Client: The target is Peptidase M15A, with this sequence: MSKWDSDTKLSQNFKLKEFEKSFVAKRKNIDNCVHDKETFKNLERLCKNIVQPIRNHFKIPFSPNSAYRSITLNRYIGSSDTSQHVLGQAVDLEIPRVSNQDLFDYVKNELNFDQVILEYYDGVNPNSGWVHISYVSDKDNRNRAMTFDGTHYRIVED

The starting minibinder is: MSFADARREDIELFLETIGLLKRRGASEEEIRRVIKEVRRLMAEAKKNNSKSLLIRGIRFLRSLQ

Co-folded model of the target and the binder:
Amino acid sequence: MSKWDSDTKLSQNFKLKEFEKSFVAKRKNIDNCVHDKETFKNLERLCKNIVQPIRNHFKIPFSPNSAYRSITLNRYIGSSDTSQHVLGQAVDLEIPRVSNQDLFDYVKNELNFDQVILEYYDGVNPNSGWVHISYVSDKDNRNRAMTFDGTHYRIVED
Amino acid sequence: MSFADARREDIELFLETIGLLKRRGASEEEIRRVIKEVRRLMAEAKKNNSKSLLIRGIRFLRSLQ
Repeated sequence: MSKWDSDTKLSQNFKLKEFEKSFVAKRKNIDNCVHDKETFKNLERLCKNIVQPIRNHFKIPFSPNSAYRSITLNRYIGSSDTSQHVLGQAVDLEIPRVSNQDLFDYVKNELNFDQVILEYYDGVNPNSGWVHISYVSDKDNRNRAMTFDGTHYRIVED
Repeated sequence: MSFADARREDIELFLETIGLLKRRGASEEEIRRVIKEVRRLMAEAKKNNSKSLLIRGIRFLRSLQ
């Protein structure tokens, strides 16, 4: 059971429940609520420093595709135990009528972030895959931009 | 279904499917083939601002088991 009300706001336009939502978790009866203070603080920082600024810039309502994944959910979908989603430090985003490439470019060029990745990018279609963004802290962020084609990561230079 | 819900469902089903294939010992070639096809379907759905055909794709992938 979550220690926080799911209607709790993380920022002006975003609530905690949007970062906890998972159809797989619901279907498999997996608890995907945030239960600890550290994870909540991570999501709050992620939302205030990444997700809300993106919303303000593009001026199009959206909700995360994926964000917090409990260790149980994360293992079920076959992701690494070291995923930043498990820590509440990562979000997967797509925005209606904004290409994944344009979102990636905005984050890479204008925000302070830990990683921004065009996930499962095909190298051609600017709408392939999705955009993974992580935030750790002002001090610890790596500002690393990459693409992942399903097999290889590639660093994106300026 | 909202845009966000459709994309959320698609991403989670995609990741779940890749995880299943890996657990069952699918070859890297099979996994790459699935990635290519699902990625194509998801990009089409985003372009059309519509629900993905991923449900049909999942039924197809299950038929390969």

Consultant: All structures and binding outcomes here come from computation, not measurement.

Client: The first candidate is Arg8Val. The binder's Arg8 lies against target Lys21, Phe23 and Asn65, and hydrogen-bonds to the backbone at Pro64 and Asn65. What happens?

Consultant: Computed binding goes down sharply. Valine touches target Lys21, Ser22 and Asn65, but its short side chain cannot donate hydrogen bonds, which probably outweighs removing a positive charge beside Lys21.

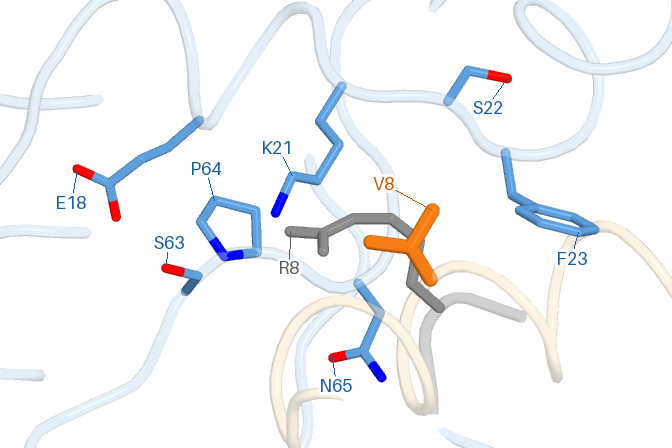
Arg8Val near target Lys21, Phe23 and Asn65, with the old side chain gray, the new one orange and target residues blue. In every panel, a dashed line is a polar contact in that particular model; the text follows the consensus of the predictions, so the two can differ.

Client: What about Ala43Asn, where alanine grazes target Asn125, Asn127 and Ser128?

Consultant: Computed binding is about the same. Asparagine hydrogen-bonds to target Asp122, but the binder's Met42 leaves target Trp130, so gains and losses may cancel.

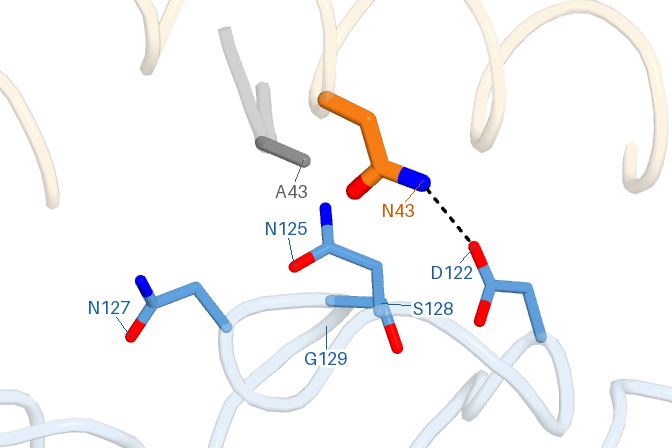
Ala43Asn near target Asp122 and Ser128.

Client: And Phe3Arg + Lys46Asn? Phe3 rests on target Glu94, Ile95 and Pro96. Lys46 forms a salt bridge with target Glu94 and backbone hydrogen bonds with Ile95 and Val98.

Consultant: The pair is computed to be highly unfavorable, with no reliable pose. Asparagine lacks lysine's reach and charge, but either change could be responsible.

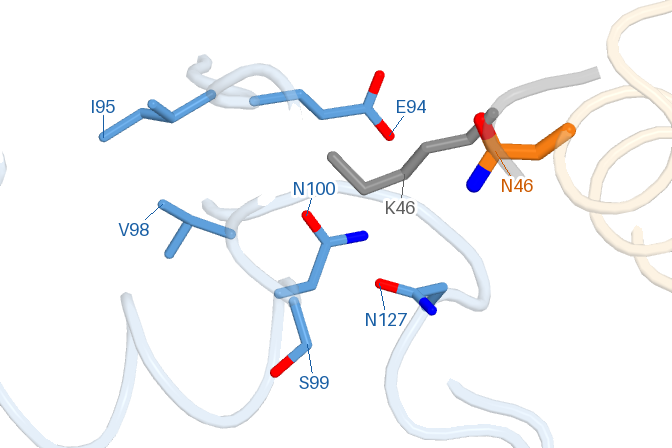
Lys46Asn near target Glu94, Ile95 and Val98.

Client: Leu13 only brushes target Arg27. What does Leu13Phe do?

Consultant: It leaves computed binding essentially unchanged. The ring finds no lasting contact, suggesting a peripheral position.

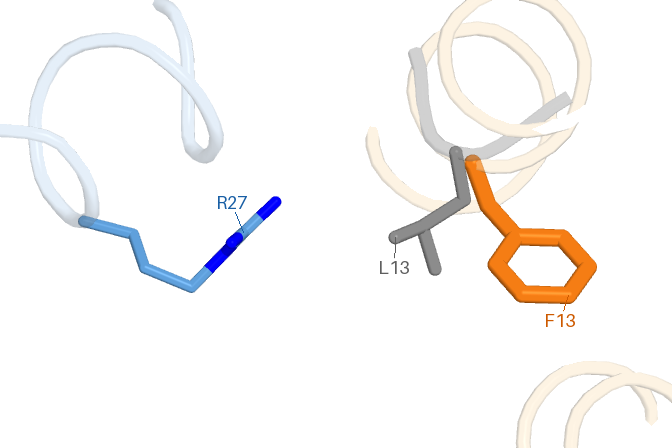
Leu13Phe near target Arg27.

Client: How does Ala4Val fare, given that alanine sits against target Ser63?

Consultant: It is predicted to destabilize the complex. Valine keeps that contact, but the binder's Phe3 and Arg7 stop packing against target Glu94. The branched side chain may nudge the first helix.

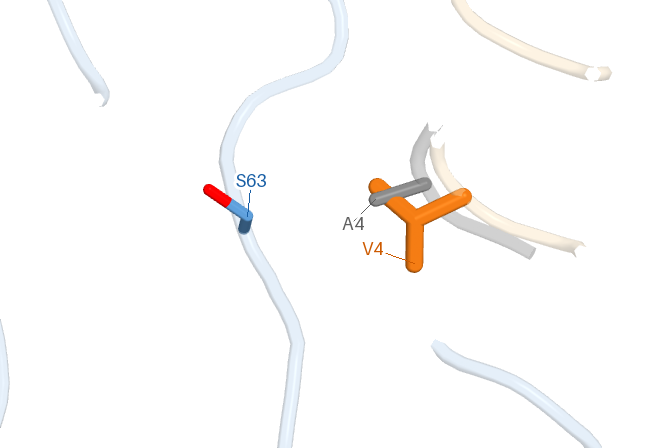
Ala4Val near target Ser63.

Client: In the second helix, Leu15 nestles against target Ile77 and Trp130. What about Leu15Phe?

Consultant: Computed binding goes down. Phenylalanine touches the same pair, while the binder's Arg8 and Arg23 each lose a backbone hydrogen bond to the target. The bulkier ring may shift the fit.

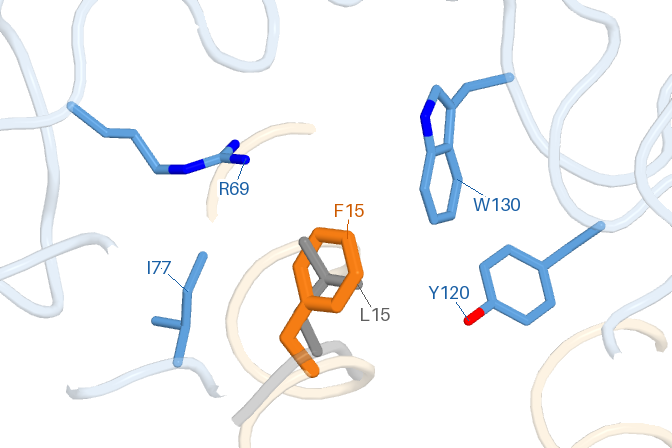
Leu15Phe near target Ile77 and Trp130.

Client: Take Phe3Leu + Ala43Leu. Phe3 covers target Glu94 through Pro96, and Ala43 skims the loop around target Asn127.

Consultant: This is computed to be unfavorable. Leu43 settles against target Asn125, Asn127 and Ser128, while Leu3 makes no consistent contact. Greasy bulk may suit that polar loop poorly, but the changes cannot be separated.

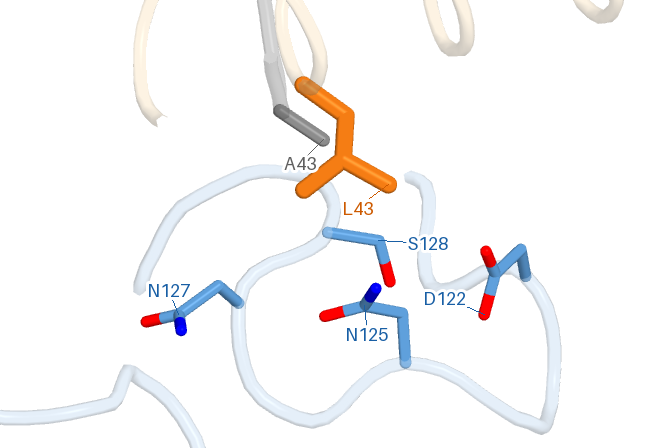
Ala43Leu near target Asn125, Asn127 and Ser128.

Client: What of Arg23Pro + Ile35Leu? Arg23 hydrogen-bonds to the backbone of target Tyr76, and Ile35 touches target Tyr120 and Gly150.

Consultant: Computed binding falls steeply, and the pose is uncertain. Proline cannot donate that bond and tends to break helices, making it a plausible but unproven cause.

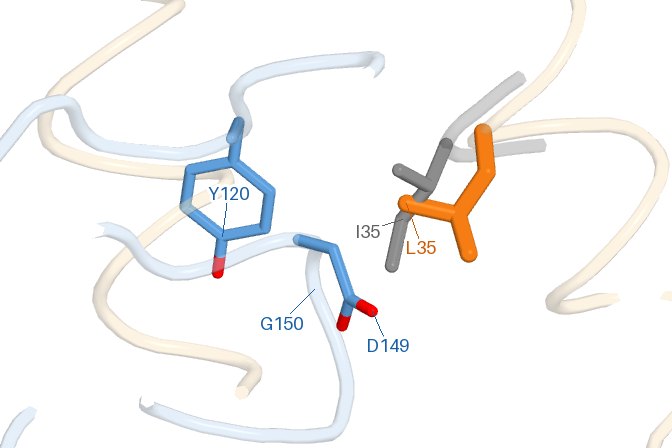
Ile35Leu near target Tyr120 and Gly150, with the variant laid onto the earlier design's pose.

Client: And Ile35Asn + Lys46Arg? Ile35 leans on target Tyr120, while Lys46 reaches target Glu94 and the Ile95 and Val98 backbone.

Consultant: Together they are predicted to destabilize the complex. Asn35 hydrogen-bonds to the backbone of target Gly150. Arg46 keeps the salt bridge and bonds to target Asn100 and Asn127, but loses Ile95. The binder's Arg39 also sheds contacts, so the new bonds may not cover the losses.

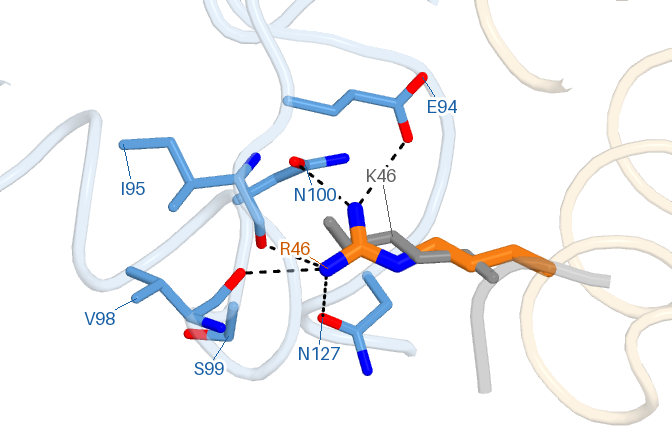
Lys46Arg near target Glu94, Val98, Asn100 and Asn127.

Client: What does Ile35Glu do to the position beside target Tyr120 and Gly150?

Consultant: The predicted effect is neutral. Glutamate still lies against Tyr120, so this site apparently does not require a hydrophobic residue.

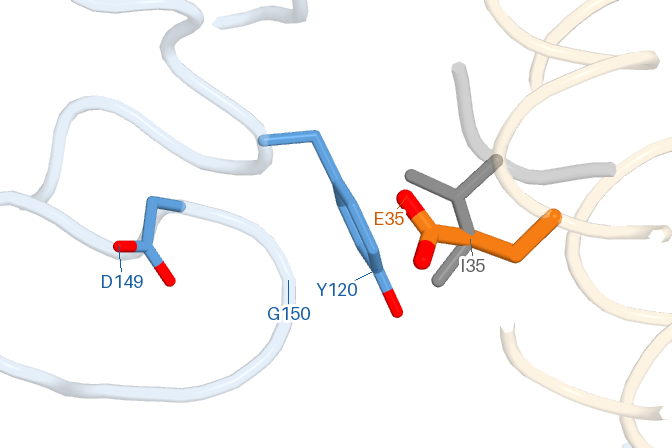
Ile35Glu near target Tyr120 and Gly150.

Client: How about Leu13Ala + Ile35Ala, trimming the residues near target Arg27 and Tyr120, respectively?

Consultant: A large drop in computed binding follows. Ala35 still touches Tyr120, Ala13 has no steady partner, and the binder's Phe3 comes away. These contacts hardly explain so much; the smaller side chains might support the binder's fold less well.

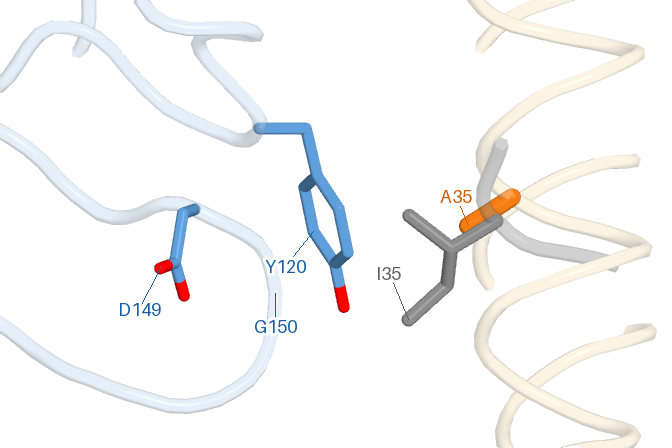
Ile35Ala near target Tyr120 and Gly150.

Client: Consider Arg8Lys + Lys46Gln. Arg8 bonds to the target backbone at Pro64 and Asn65, and Lys46 pairs with target Glu94.

Consultant: The combination is predicted to destabilize the complex greatly, leaving no trustworthy pose. Lys8 retains a positive charge, whereas Gln46 cannot form a salt bridge, though this candidate alone cannot assign blame.

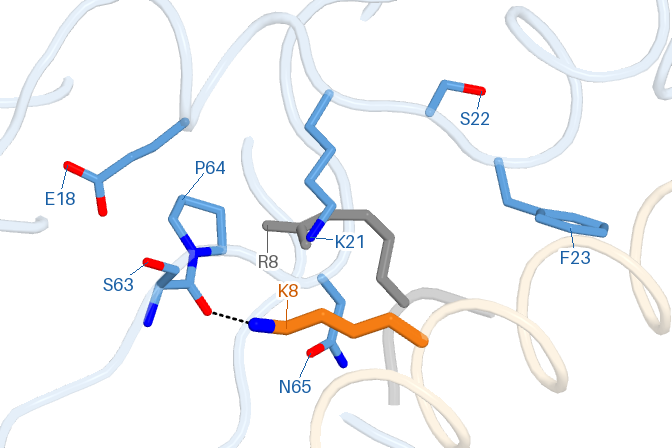
Arg8Lys near target Lys21, Pro64 and Asn65.

Client: And Arg8Leu + Leu15Phe, replacing the hydrogen-bond donor at target Pro64 and the leucine on target Ile77 and Trp130?

Consultant: That is computed to be very unfavorable. Leu8 adds contact with target Ser66 and Phe15 with target Tyr120, but position 8 loses its backbone bonds. Leu15Phe alone lowers computed binding less, so Leu8 probably adds to the cost.

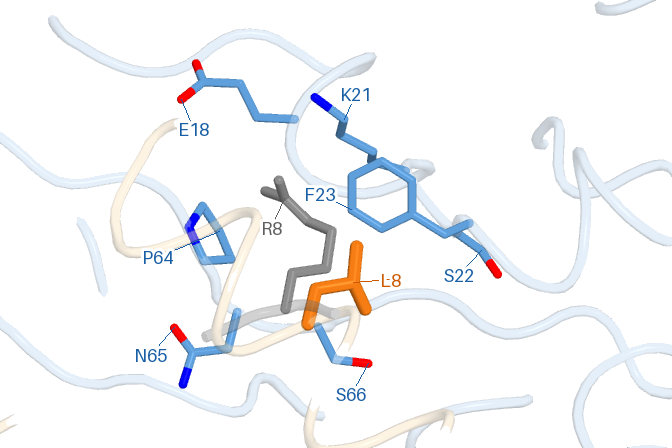
Arg8Leu near target Phe23, Asn65 and Ser66.

Client: Glu12 hydrogen-bonds to target Ser22 and the backbone of Phe23 and Val24. What comes of Glu12Lys?

Consultant: Computed binding goes down heavily. Lysine merely touches target Val24. This site likely wants a hydrogen-bond acceptor, and lysine's ammonium group can only donate.

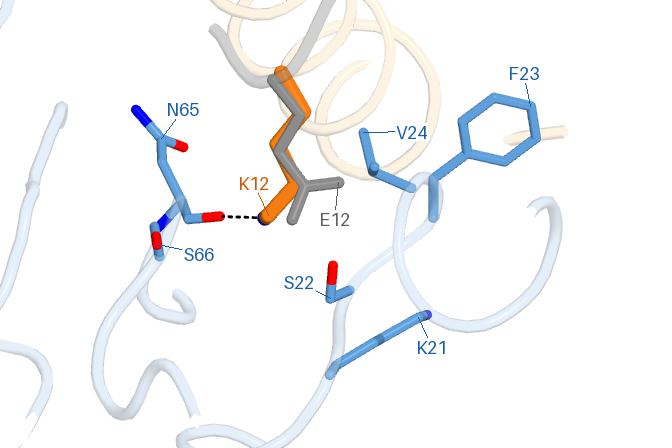
Glu12Lys near target Ser22, Phe23 and Val24.

Client: What about Arg7Glu, where arginine has a salt bridge to target Glu94?

Consultant: The reversal is computed to be unfavorable. Glu7 makes a backbone hydrogen bond with target Asn65, but the bridge is gone and the binder's Asp10 now sits near Glu94. Crowded negative charges probably repel.

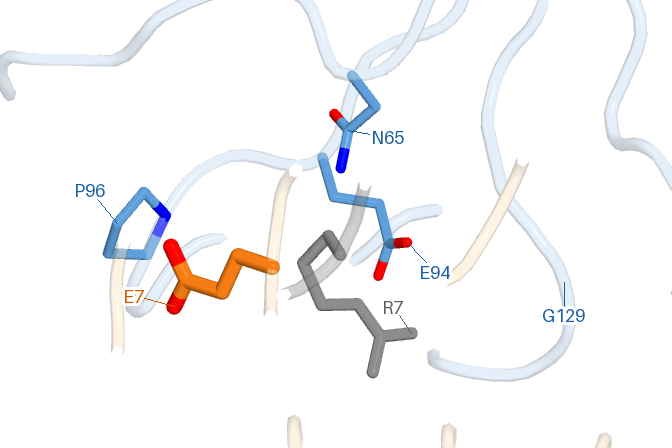
Arg7Glu near target Asn65 and Glu94.

Client: How does Arg8Glu + Arg39Met fare? Arg8 bonds to the backbone of target Pro64 and Asn65, and Arg39 to that of target Tyr120, Tyr121 and Asp149.

Consultant: It is predicted to destabilize the complex severely. Glu8 hardly reaches target Lys21 despite their opposite charges, and Met39 only rests on target Tyr120 and Asp122. Losing both sets of hydrogen bonds is the likely cause, in unknown shares.

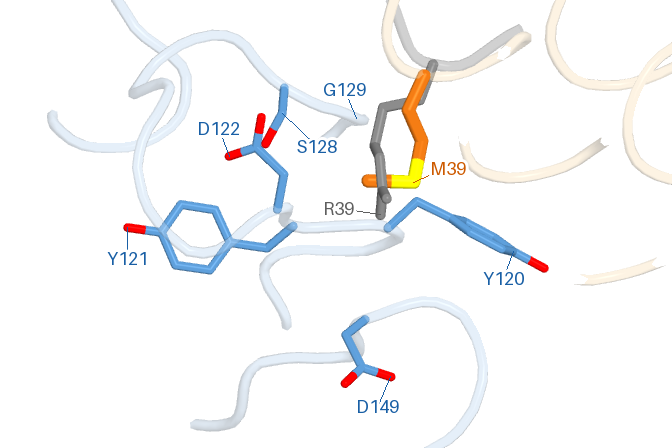
Arg39Met near target Tyr120, Tyr121 and Asp122.

Client: And Ile11Val + Gly19Ala? Ile11 contacts target Asn65 and Trp130, while Gly19 scarcely meets target Ile77 and Gly78.

Consultant: Computed binding goes up, and this becomes the parent sequence. Val11 stays on Trp130 and Ala19 fits against Ile77, although the binder's Phe3 lets go. Alanine may steady the helix and valine may ease the fit, but neither is tested alone.

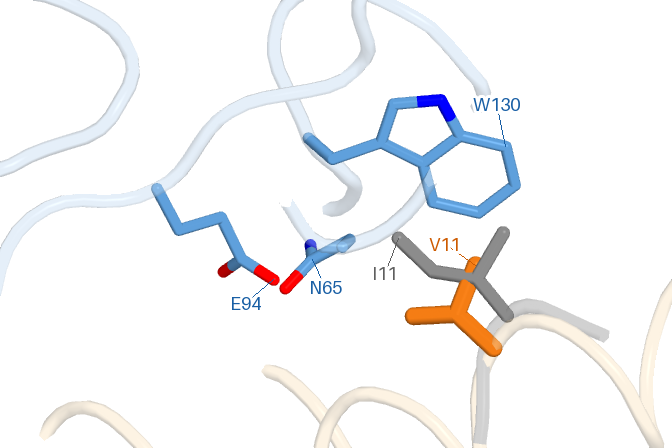
Ile11Val near target Asn65 and Trp130.

Client: What does Arg8Lys do in this parent sequence? Here Arg8 lies near target Lys21 and Phe23, bonding to Ser63 and the Pro64 and Asn65 backbone.

Consultant: It is computed to be favorable and joins the parent sequence. Lysine keeps Lys21, Phe23 and the Pro64 bond, while the binder's Arg7 trades its salt bridge for contacts with target Asn65 and Pro96. A slimmer donor may fit better, though the contacts do not clearly explain the gain. This casts suspicion on Lys46Gln in the earlier pair, although the parent sequence differs.

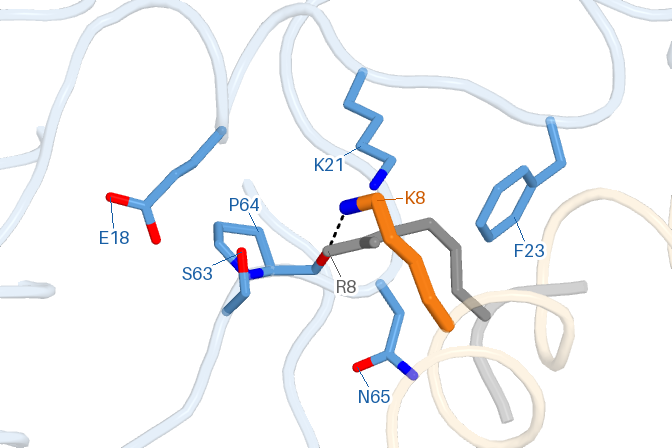
Arg8Lys near target Lys21, Phe23 and Pro64.

Client: Arg7 now touches target Pro96, sits near target Arg97 and has a backbone hydrogen bond with target Asn65. What about Arg7Tyr?

Consultant: Computed binding holds roughly level, so the parent sequence keeps arginine. Tyrosine retains the backbone bond and lies against target Glu94, suggesting that positive charge is dispensable here.

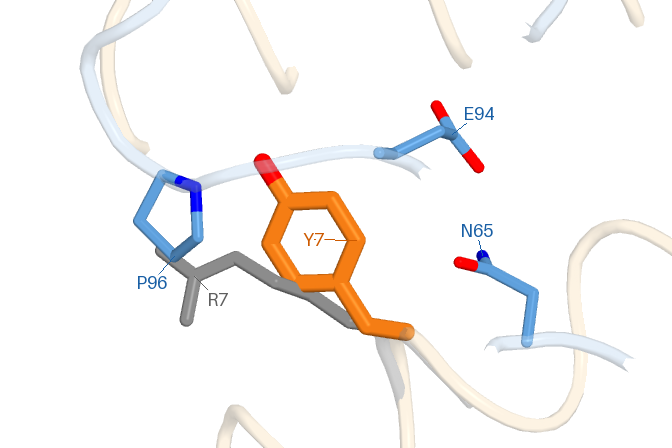
Arg7Tyr near target Asn65, Glu94 and Pro96.

Client: Which design comes out best overall?

Consultant: The one carrying Arg8Lys + Ile11Val + Gly19Ala, with a confidently modelled interface and far better predicted binding than the start: MSFADARKEDVELFLETIALLKRRGASEEEIRRVIKEVRRLMAEAKKNNSKSLLIRGIRFLRSLQ

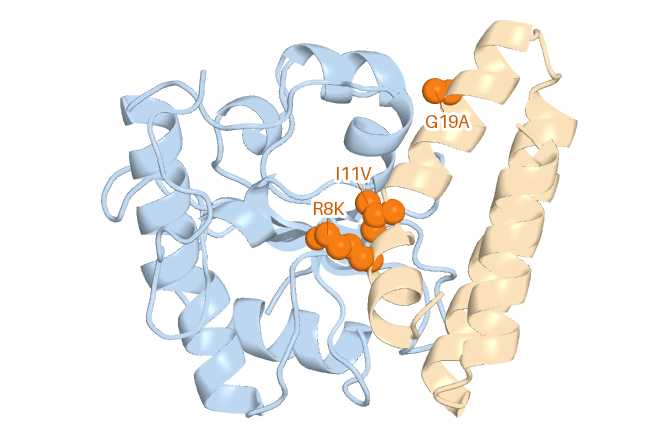
The whole final complex, with the target pale blue, the binder pale orange and side chains that differ from the start as orange spheres.

Client: So what does this target want from a binder?

Consultant: The predictions favor a closely fitted hydrophobic center: binder Val11, Phe14, Leu15 and Ala19 across target Trp130, Tyr120 and Ile77. Around it they favor polar anchors, with a long donor, preferably lysine, at binder position 8 for the target's Pro64 backbone, and an acceptor such as Glu12 for target Ser22 and Ser66. Binder Lys46 reaches the target backbone at Ile95 and Val98, and seems worth keeping, though it is only ever changed in pairs. Binder Glu16 and Arg23 hold the region around target Tyr76, and Arg39 lies on target Tyr120 and Trp130.

Binder positions 13, 35 and 43 each tolerate the single change tried. The predictions discourage extra bulk at 4 and 15, negative charge at 7, hydrophobic residues at 8 and positive charge at 12.